This site poses a mixed chemical problem: a binder has to cover exposed leucine, methionine and aromatic side chains while accommodating the arginines and aspartates right beside them. The target was a resolvase/invertase-type recombinase catalytic domain-containing protein from Streptomycetaceae.

Target sequence: MTIRATAPPLAFVYDRHLAGNKALLTMRARTCAAYADDQGWDVGGWFVDTGDAALLLNQRPNFERLMRAIAAADKERVRVCLVLDWDRISNDRAKRDILVRRLVGLGARVETCFGERVTPDDHRKSVSNPTGVPRHLPAPGRDALGVPLTGGWTG

Starting 63-residue minibinder: MLIFRMKKGNTKLEVFERERKKNKSPKYFLRLTDPNGEIHPFMAKDEEMLEEFIEILLEVFKL

Computed backbone of the complex, before any changes:
Amino acid sequence: MTIRATAPPLAFVYDRHLAGNKALLTMRARTCAAYADDQGWDVGGWFVDTGDAALLLNQRPNFERLMRAIAAADKERVRVCLVLDWDRISNDRAKRDILVRRLVGLGARVETCFGERVTPDDHRKSVSNPTGVPRHLPAPGRDALGVPLTGGWTG
Amino acid sequence: MLIFRMKKGNTKLEVFERERKKNKSPKYFLRLTDPNGEIHPFMAKDEEMLEEFIEILLEVFKL
């Protein structure tokens, strides 16, 4: 095999599933898998926090496992945290910004299935904002019709 | 562009065909509004995946 030592990006898929129909969780997972395949990425892991534990105790044990997997992964590879949309990280903007900062702080890119992304270089400039007002993360789905796809989130 | 819509009461499924600039984006966007008004987005890369997603959502939400 004559392929160079540089391997394709390694995606770590994260999802947050509040109570409800598990078919939706499956469909989001299939969306993420199709996205990673179209990008030519390997998938390094699947990490899902369920609503009962995450909601009641504000705990994200699988987000912590995601972070450990990213930190342990080959630093020579581009490491991507892939989510369907920003709501999969959190529906609370302030908490979402904190969690995204933790991921980019590990050197990973955070990307949605709509092609929106936050990179470590972008995060460095964001961290120097002393006002504490987080930048608005882009809303999914605007590239088709410009219509917001998640409640309370605009791009 | 909206290419499919199904509605029953407060529940609605909308399907949009996206303009693809590159092969990096799924071709179809789905937006499911559930009976509580919560919005669930999905993406399908091609017609086969889209048809499967529509069938699932129509059955699950009784549209």

All structures and changes in binding below came from computation, not experiment. Initially, the binder's fourth strand and its helix lay against the target helix carrying Leu24, Met27, Arg30, Thr31 and Ala34. Each mutant was built on the current lead and compared with it.

## Mutant 1

R31H/F61W scored below the starting design. On binder strand 3, Arg31 had hydrogen-bonded to the backbone of target Pro148 and leaned on Leu149; histidine reached target Asp143 and Val147 instead. On the binder helix, Phe61 had covered target Leu24, whereas tryptophan only grazed Asn21, which binder Val60 no longer touched. The larger ring may have fitted poorly, though either mutation could have been responsible.

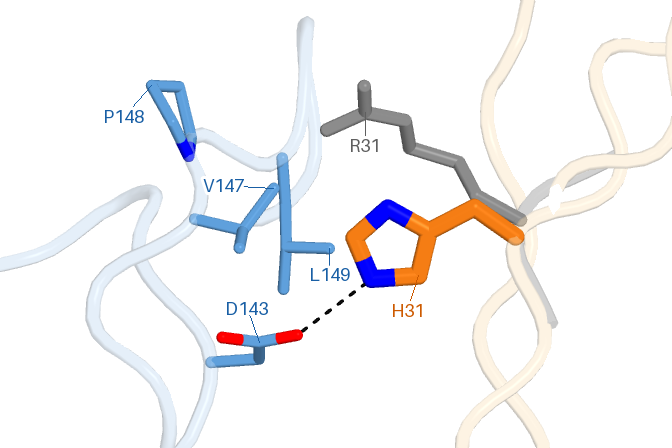
R31H is shown near target Asp143, Val147, Pro148 and Leu149, with the old side chain gray, the new one orange and target residues blue. Only one of the repeated predictions is pictured each time, with dashes for its possible hydrogen bonds; only those that persist from model to model count as bonds in the text.

## Mutant 2

Predicted affinity decreased sharply with F42A/F53W. Binder Phe42, on strand 4, had rested against target Leu24, Met27 and Arg28, and helical Phe53 against target Met27 and Arg30. The mutant could not be placed reliably, but removing one ring and enlarging the other plausibly spoiled the fit around that methionine.

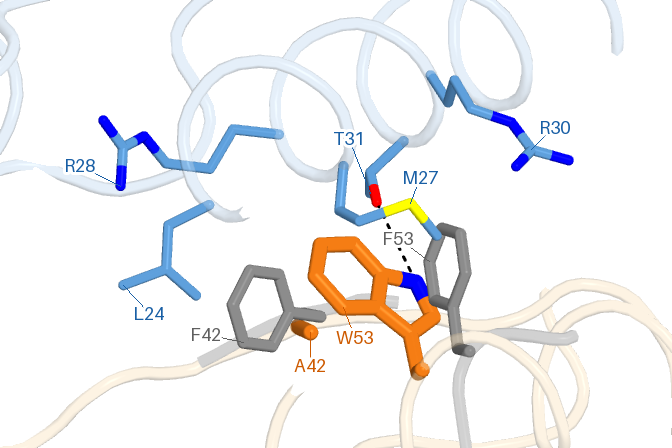
F42A and F53W are shown with target Leu24, Met27, Arg28, Arg30 and Thr31.

## Mutant 3

M1E/R18E/K24R/F53T was a poorer predicted binder. The first three positions had little or no target contact before or after. Binder Thr53 still touched target Met27 and hydrogen-bonded to Arg30, but the binder shifted, losing the backbone hydrogen bond from its Met43 to target Thr31 and some packing on target Arg30 and Ala34. A small polar side chain was probably an inadequate substitute for the phenyl ring.

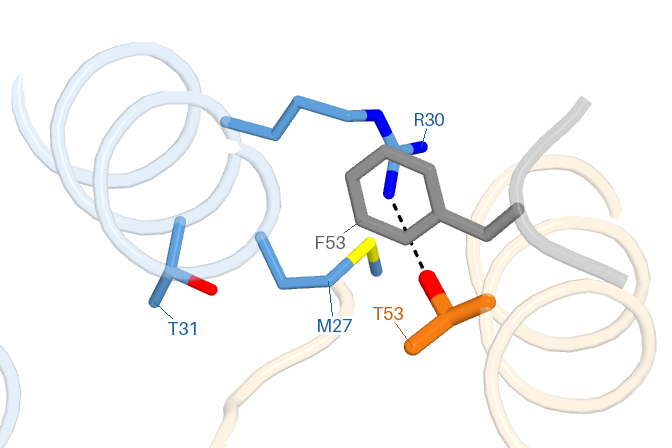
F53T is shown beside target Met27, Arg30 and Thr31.

## Mutant 4

R31K/I56E was predicted to be harmless but brought no gain, so the starting design stayed. Binder Lys31 gave up the arginine's contacts with target Pro148 and Leu149, suggesting that these were dispensable. On the binder helix, Glu56 kept the isoleucine's contact with target Met27 and added Ala23, perhaps through its methylene groups.

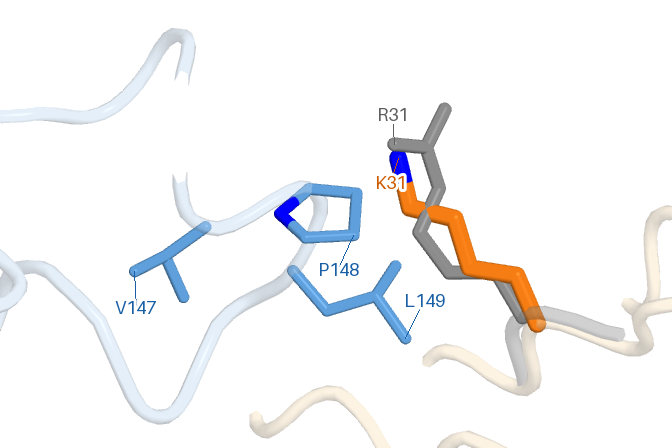
R31K is shown near target Val147, Pro148 and Leu149.

## Mutant 5

K24R/S25G/R31K/M49T scored about level with the current lead and was not kept. In a previously unengaged binder loop, Arg24 brushed target Asp38 and the Gly25 backbone hydrogen-bonded to it. Binder Lys31 again had no lasting partner, and Thr49 retained little of the methionine's packing on target Arg30 and Ala34. Gains and losses may have cancelled, or all been minor.

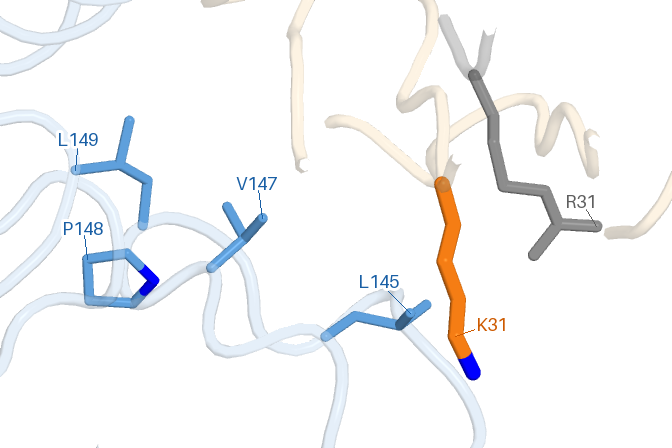
R31K is shown with target Leu145, Val147, Pro148 and Leu149.

## Mutant 6

Predicted affinity increased with K24E/E38K, which became the current lead. On binder strand 4, Glu38 had lacked a stable partner, while lysine formed a salt bridge with target Asp87, albeit close to the like charge of Arg88. Binder position 24 went from no steady contact to skimming target Asp38. The salt bridge was the more obvious explanation, but the pose also moved and neither mutation was tested alone.

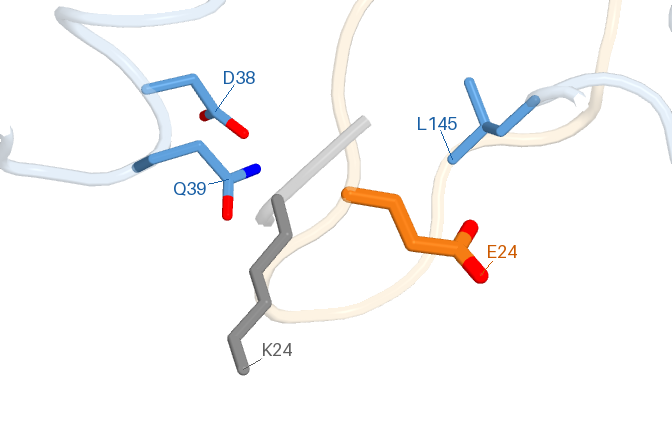
K24E is shown near target Asp38, Gln39 and Leu145.

## Mutant 7

M1G/R18E scored above the current lead and was carried forward. Binder position 1 had no persistent contact either way, and replacing Arg18 on strand 2 removed a contact with target Leu145. As the binder resettled, its Met43 picked up target Ala34. These contacts did not clearly explain the gain. R18E had also been in mutant 3, a reminder that a losing combination does not condemn every member.

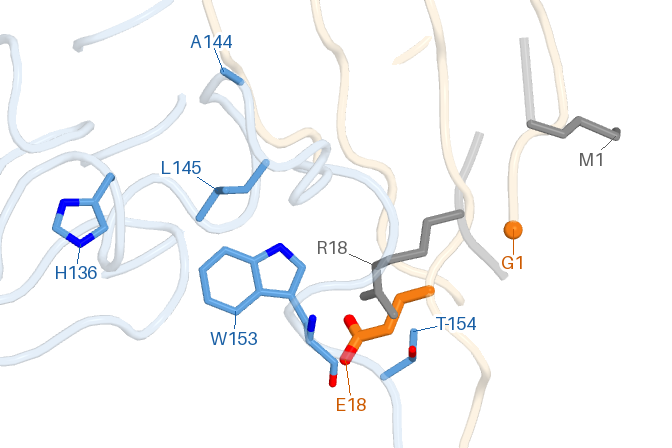
M1G and R18E are shown with target His136, Ala144, Leu145, Trp153 and Thr154.

## Mutant 8

M43L/I56E was predicted to be harmful. Binder Leu43 preserved the backbone hydrogen bond to target Thr31, but its side chain met Phe114 and Leu137 where methionine had met Ala34 and Tyr35. Binder Glu56 again touched target Ala23 as well as Met27. Since I56E had been tolerated in mutant 4, suspicion fell on the branched leucine, although the background had changed since then.

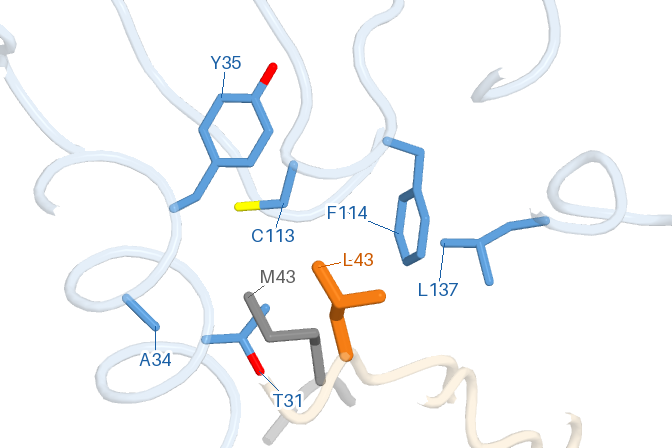
M43L is shown among target Thr31, Ala34, Tyr35, Phe114 and Leu137.

## Mutant 9

E24R/K27L/F29Y/R31K was a better predicted binder and took over as the current lead. Target Asp38 lost its salt bridge to binder Lys27, with leucine only grazing it, but gained bridges to binder Arg20 and the new Arg24. On strand 3, binder Tyr29 kept target Phe114 while releasing Leu149 and Trp153, and binder Lys31 traded target Leu149 for faint contacts with Leu137 and Asp143. Swapping an unpaired acid for a base near target Asp38 made electrostatic sense, but the credit belonged to the set.

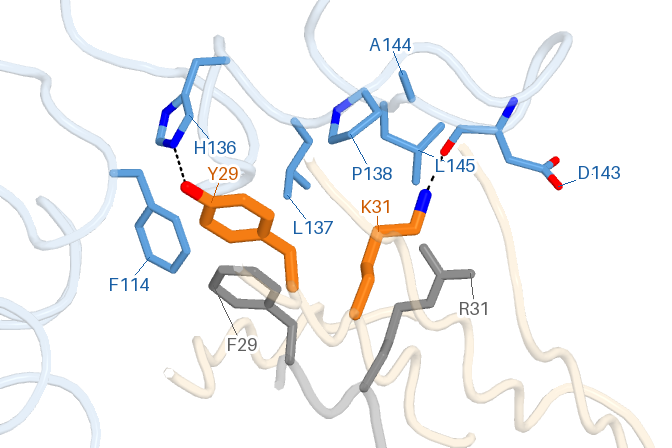
F29Y and R31K are shown with target residues including Phe114, Leu137 and Asp143.

## Mutant 10

E17A/L57F scored far below the current lead. Binder position 17, on strand 2, stayed out of contact. Helical Leu57 had nestled against target Met27, whereas phenylalanine found no steady partner. The binder shifted, its Met43 leaving target Ala34 and its Val60 moving from target Asn21 to Ala23. The ring was probably the wrong shape, despite being hydrophobic.

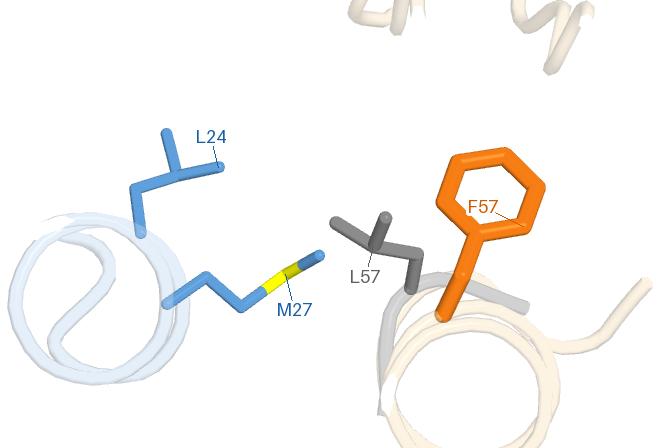
L57F is shown beside target Leu24 and Met27.

## Mutant 11

E18H/E52R caused a large decrease in predicted affinity. Neither residue at binder position 18 engaged the target. On the binder helix, Glu52 had formed a salt bridge with target Arg30, and arginine made no lasting contact. The charge reversal likely turned attraction into repulsion, and a new bridge from binder Lys45 to target Asp37 did not compensate.

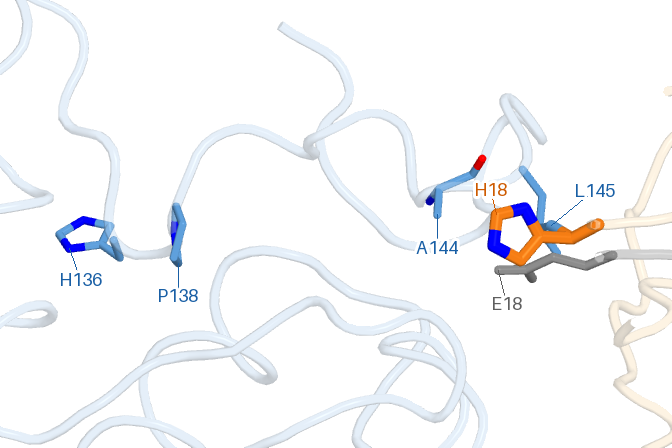
E18H is shown near target His136, Pro138, Ala144 and Leu145.

## Mutant 12

F16N/I56A gave a poorer predicted binder. On strand 2, binder Phe16 had lain against target Pro140, a contact asparagine lost. Binder Ala56 scarcely reached target Met27, which isoleucine had covered. Both mutations removed nonpolar surface, so either could have explained the decline.

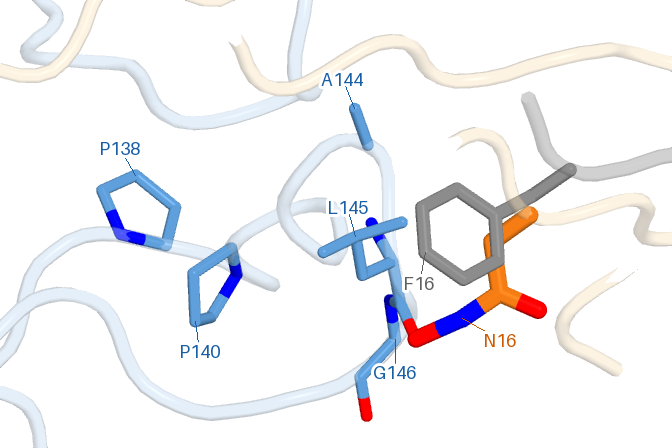
F16N is shown with target Pro138, Pro140, Ala144, Leu145 and Gly146.

## Mutant 13

Predicted affinity decreased with F16Y/L27M. Binder Tyr16 left target Pro140 and only brushed His136 and Pro138, while the methionine at binder position 27 made fuller contact with target Asp38 than leucine had. Together with mutant 12, this suggested that the pairing of phenylalanine with proline was worth keeping.

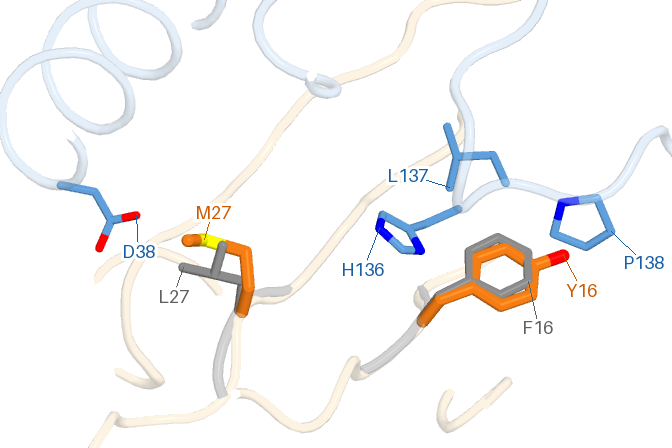
F16Y and L27M are shown near target Asp38, His136, Leu137 and Pro138, with the old binder laid onto the new pose.

## Mutant 14

K12V/E19I/R24K/P35A left predicted affinity essentially unchanged and was not adopted. Binder positions 12, on strand 2, and 19 and 35, in loops, had no stable target contact in either design. Binder Lys24 lost the arginine's salt bridge to target Asp38 at no apparent cost, perhaps because binder Arg20 could still serve that carboxylate.

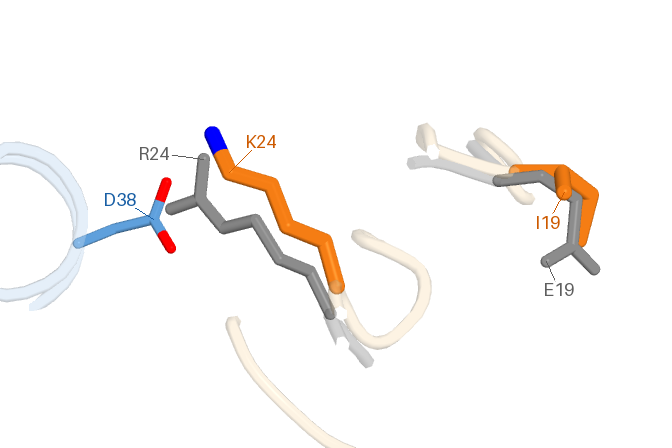
R24K and E19I are shown with target Asp38.

## Mutant 15

E18D/L57H was predicted to be very harmful, and no trustworthy bound structure emerged. Binder Glu18 had been out of contact, whereas Leu57 had sat against target Met27. The polar imidazole was therefore the likelier culprit, consistent with the steep drop when phenylalanine occupied that position.

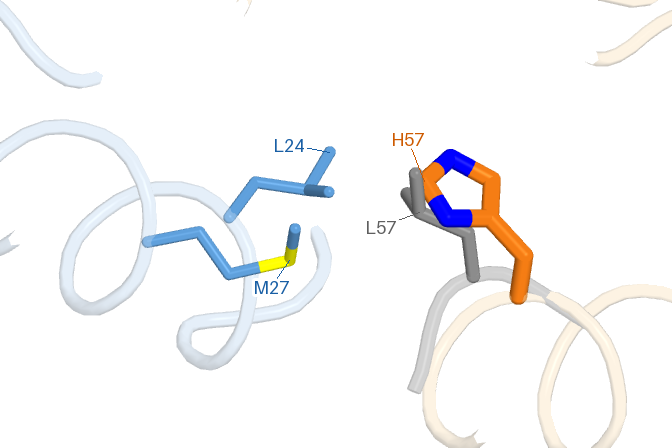
L57H is shown near target Leu24 and Met27, with the mutant laid onto the earlier design's pose.

## Mutant 16

E52Y/F53Y scored below the current lead. Binder Tyr52 lay against target Arg30 in place of the salt bridge. Binder Tyr53 kept target Met27, left Arg30 and formed hydrogen bonds to Thr31 and the Met27 backbone. Meanwhile, binder Pro41 lost target Leu84 and binder Met43 lost target Ala34. The added hydrogen bonds apparently could not repay the lost charge pair and packing.

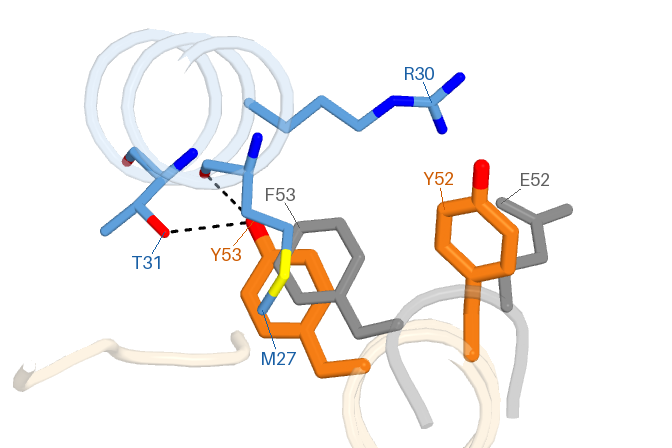
E52Y and F53Y are shown beside target Met27, Arg30 and Thr31.

## What the predictions favor

The best design was mutant 9, a far better predicted binder than the start. It carried M1G/R18E/K24R/K27L/F29Y/R31K/E38K, and its interface was modelled with confidence.

Final sequence: GLIFRMKKGNTKLEVFEEERKKNRSPLYYLKLTDPNGKIHPFMAKDEEMLEEFIEILLEVFKL

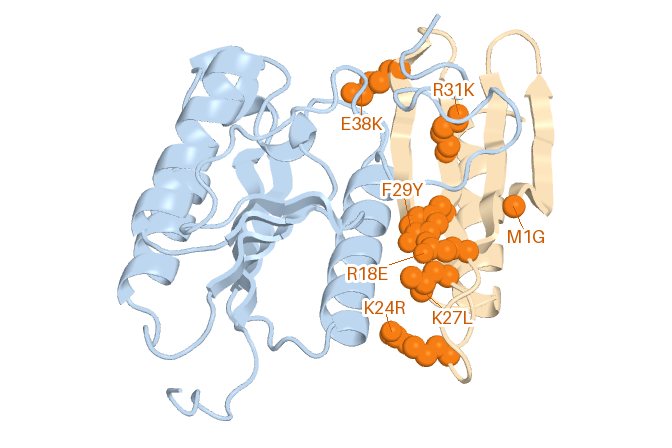
The whole final complex is shown with the target pale blue, the binder pale orange and side chains that differ from the start as orange spheres.

The predictions favor a closely fitted hydrophobic cluster around target Met27, supplied by binder Phe42, Phe53, Ile56 and Leu57, with some tolerance for glutamate at 56. Around it, they favor binder Met43 against target Thr31, Ala34 and Tyr35, binder Pro41 and an aromatic at 29 against target Phe114, and binder Phe16 and Phe61 against target Pro140 and Leu24, respectively. The preferred charges are complementary: binder Glu52 for target Arg30, and a basic binder loop, here Arg20 and Arg24, for target Asp38.

Because mutations always came in groups, these assignments remain inferences. With that caveat, the predictions argue against rings at binder position 57, replacing the phenylalanines at 16, 42 or 53, trimming 56 to alanine, and giving up the acid at 52.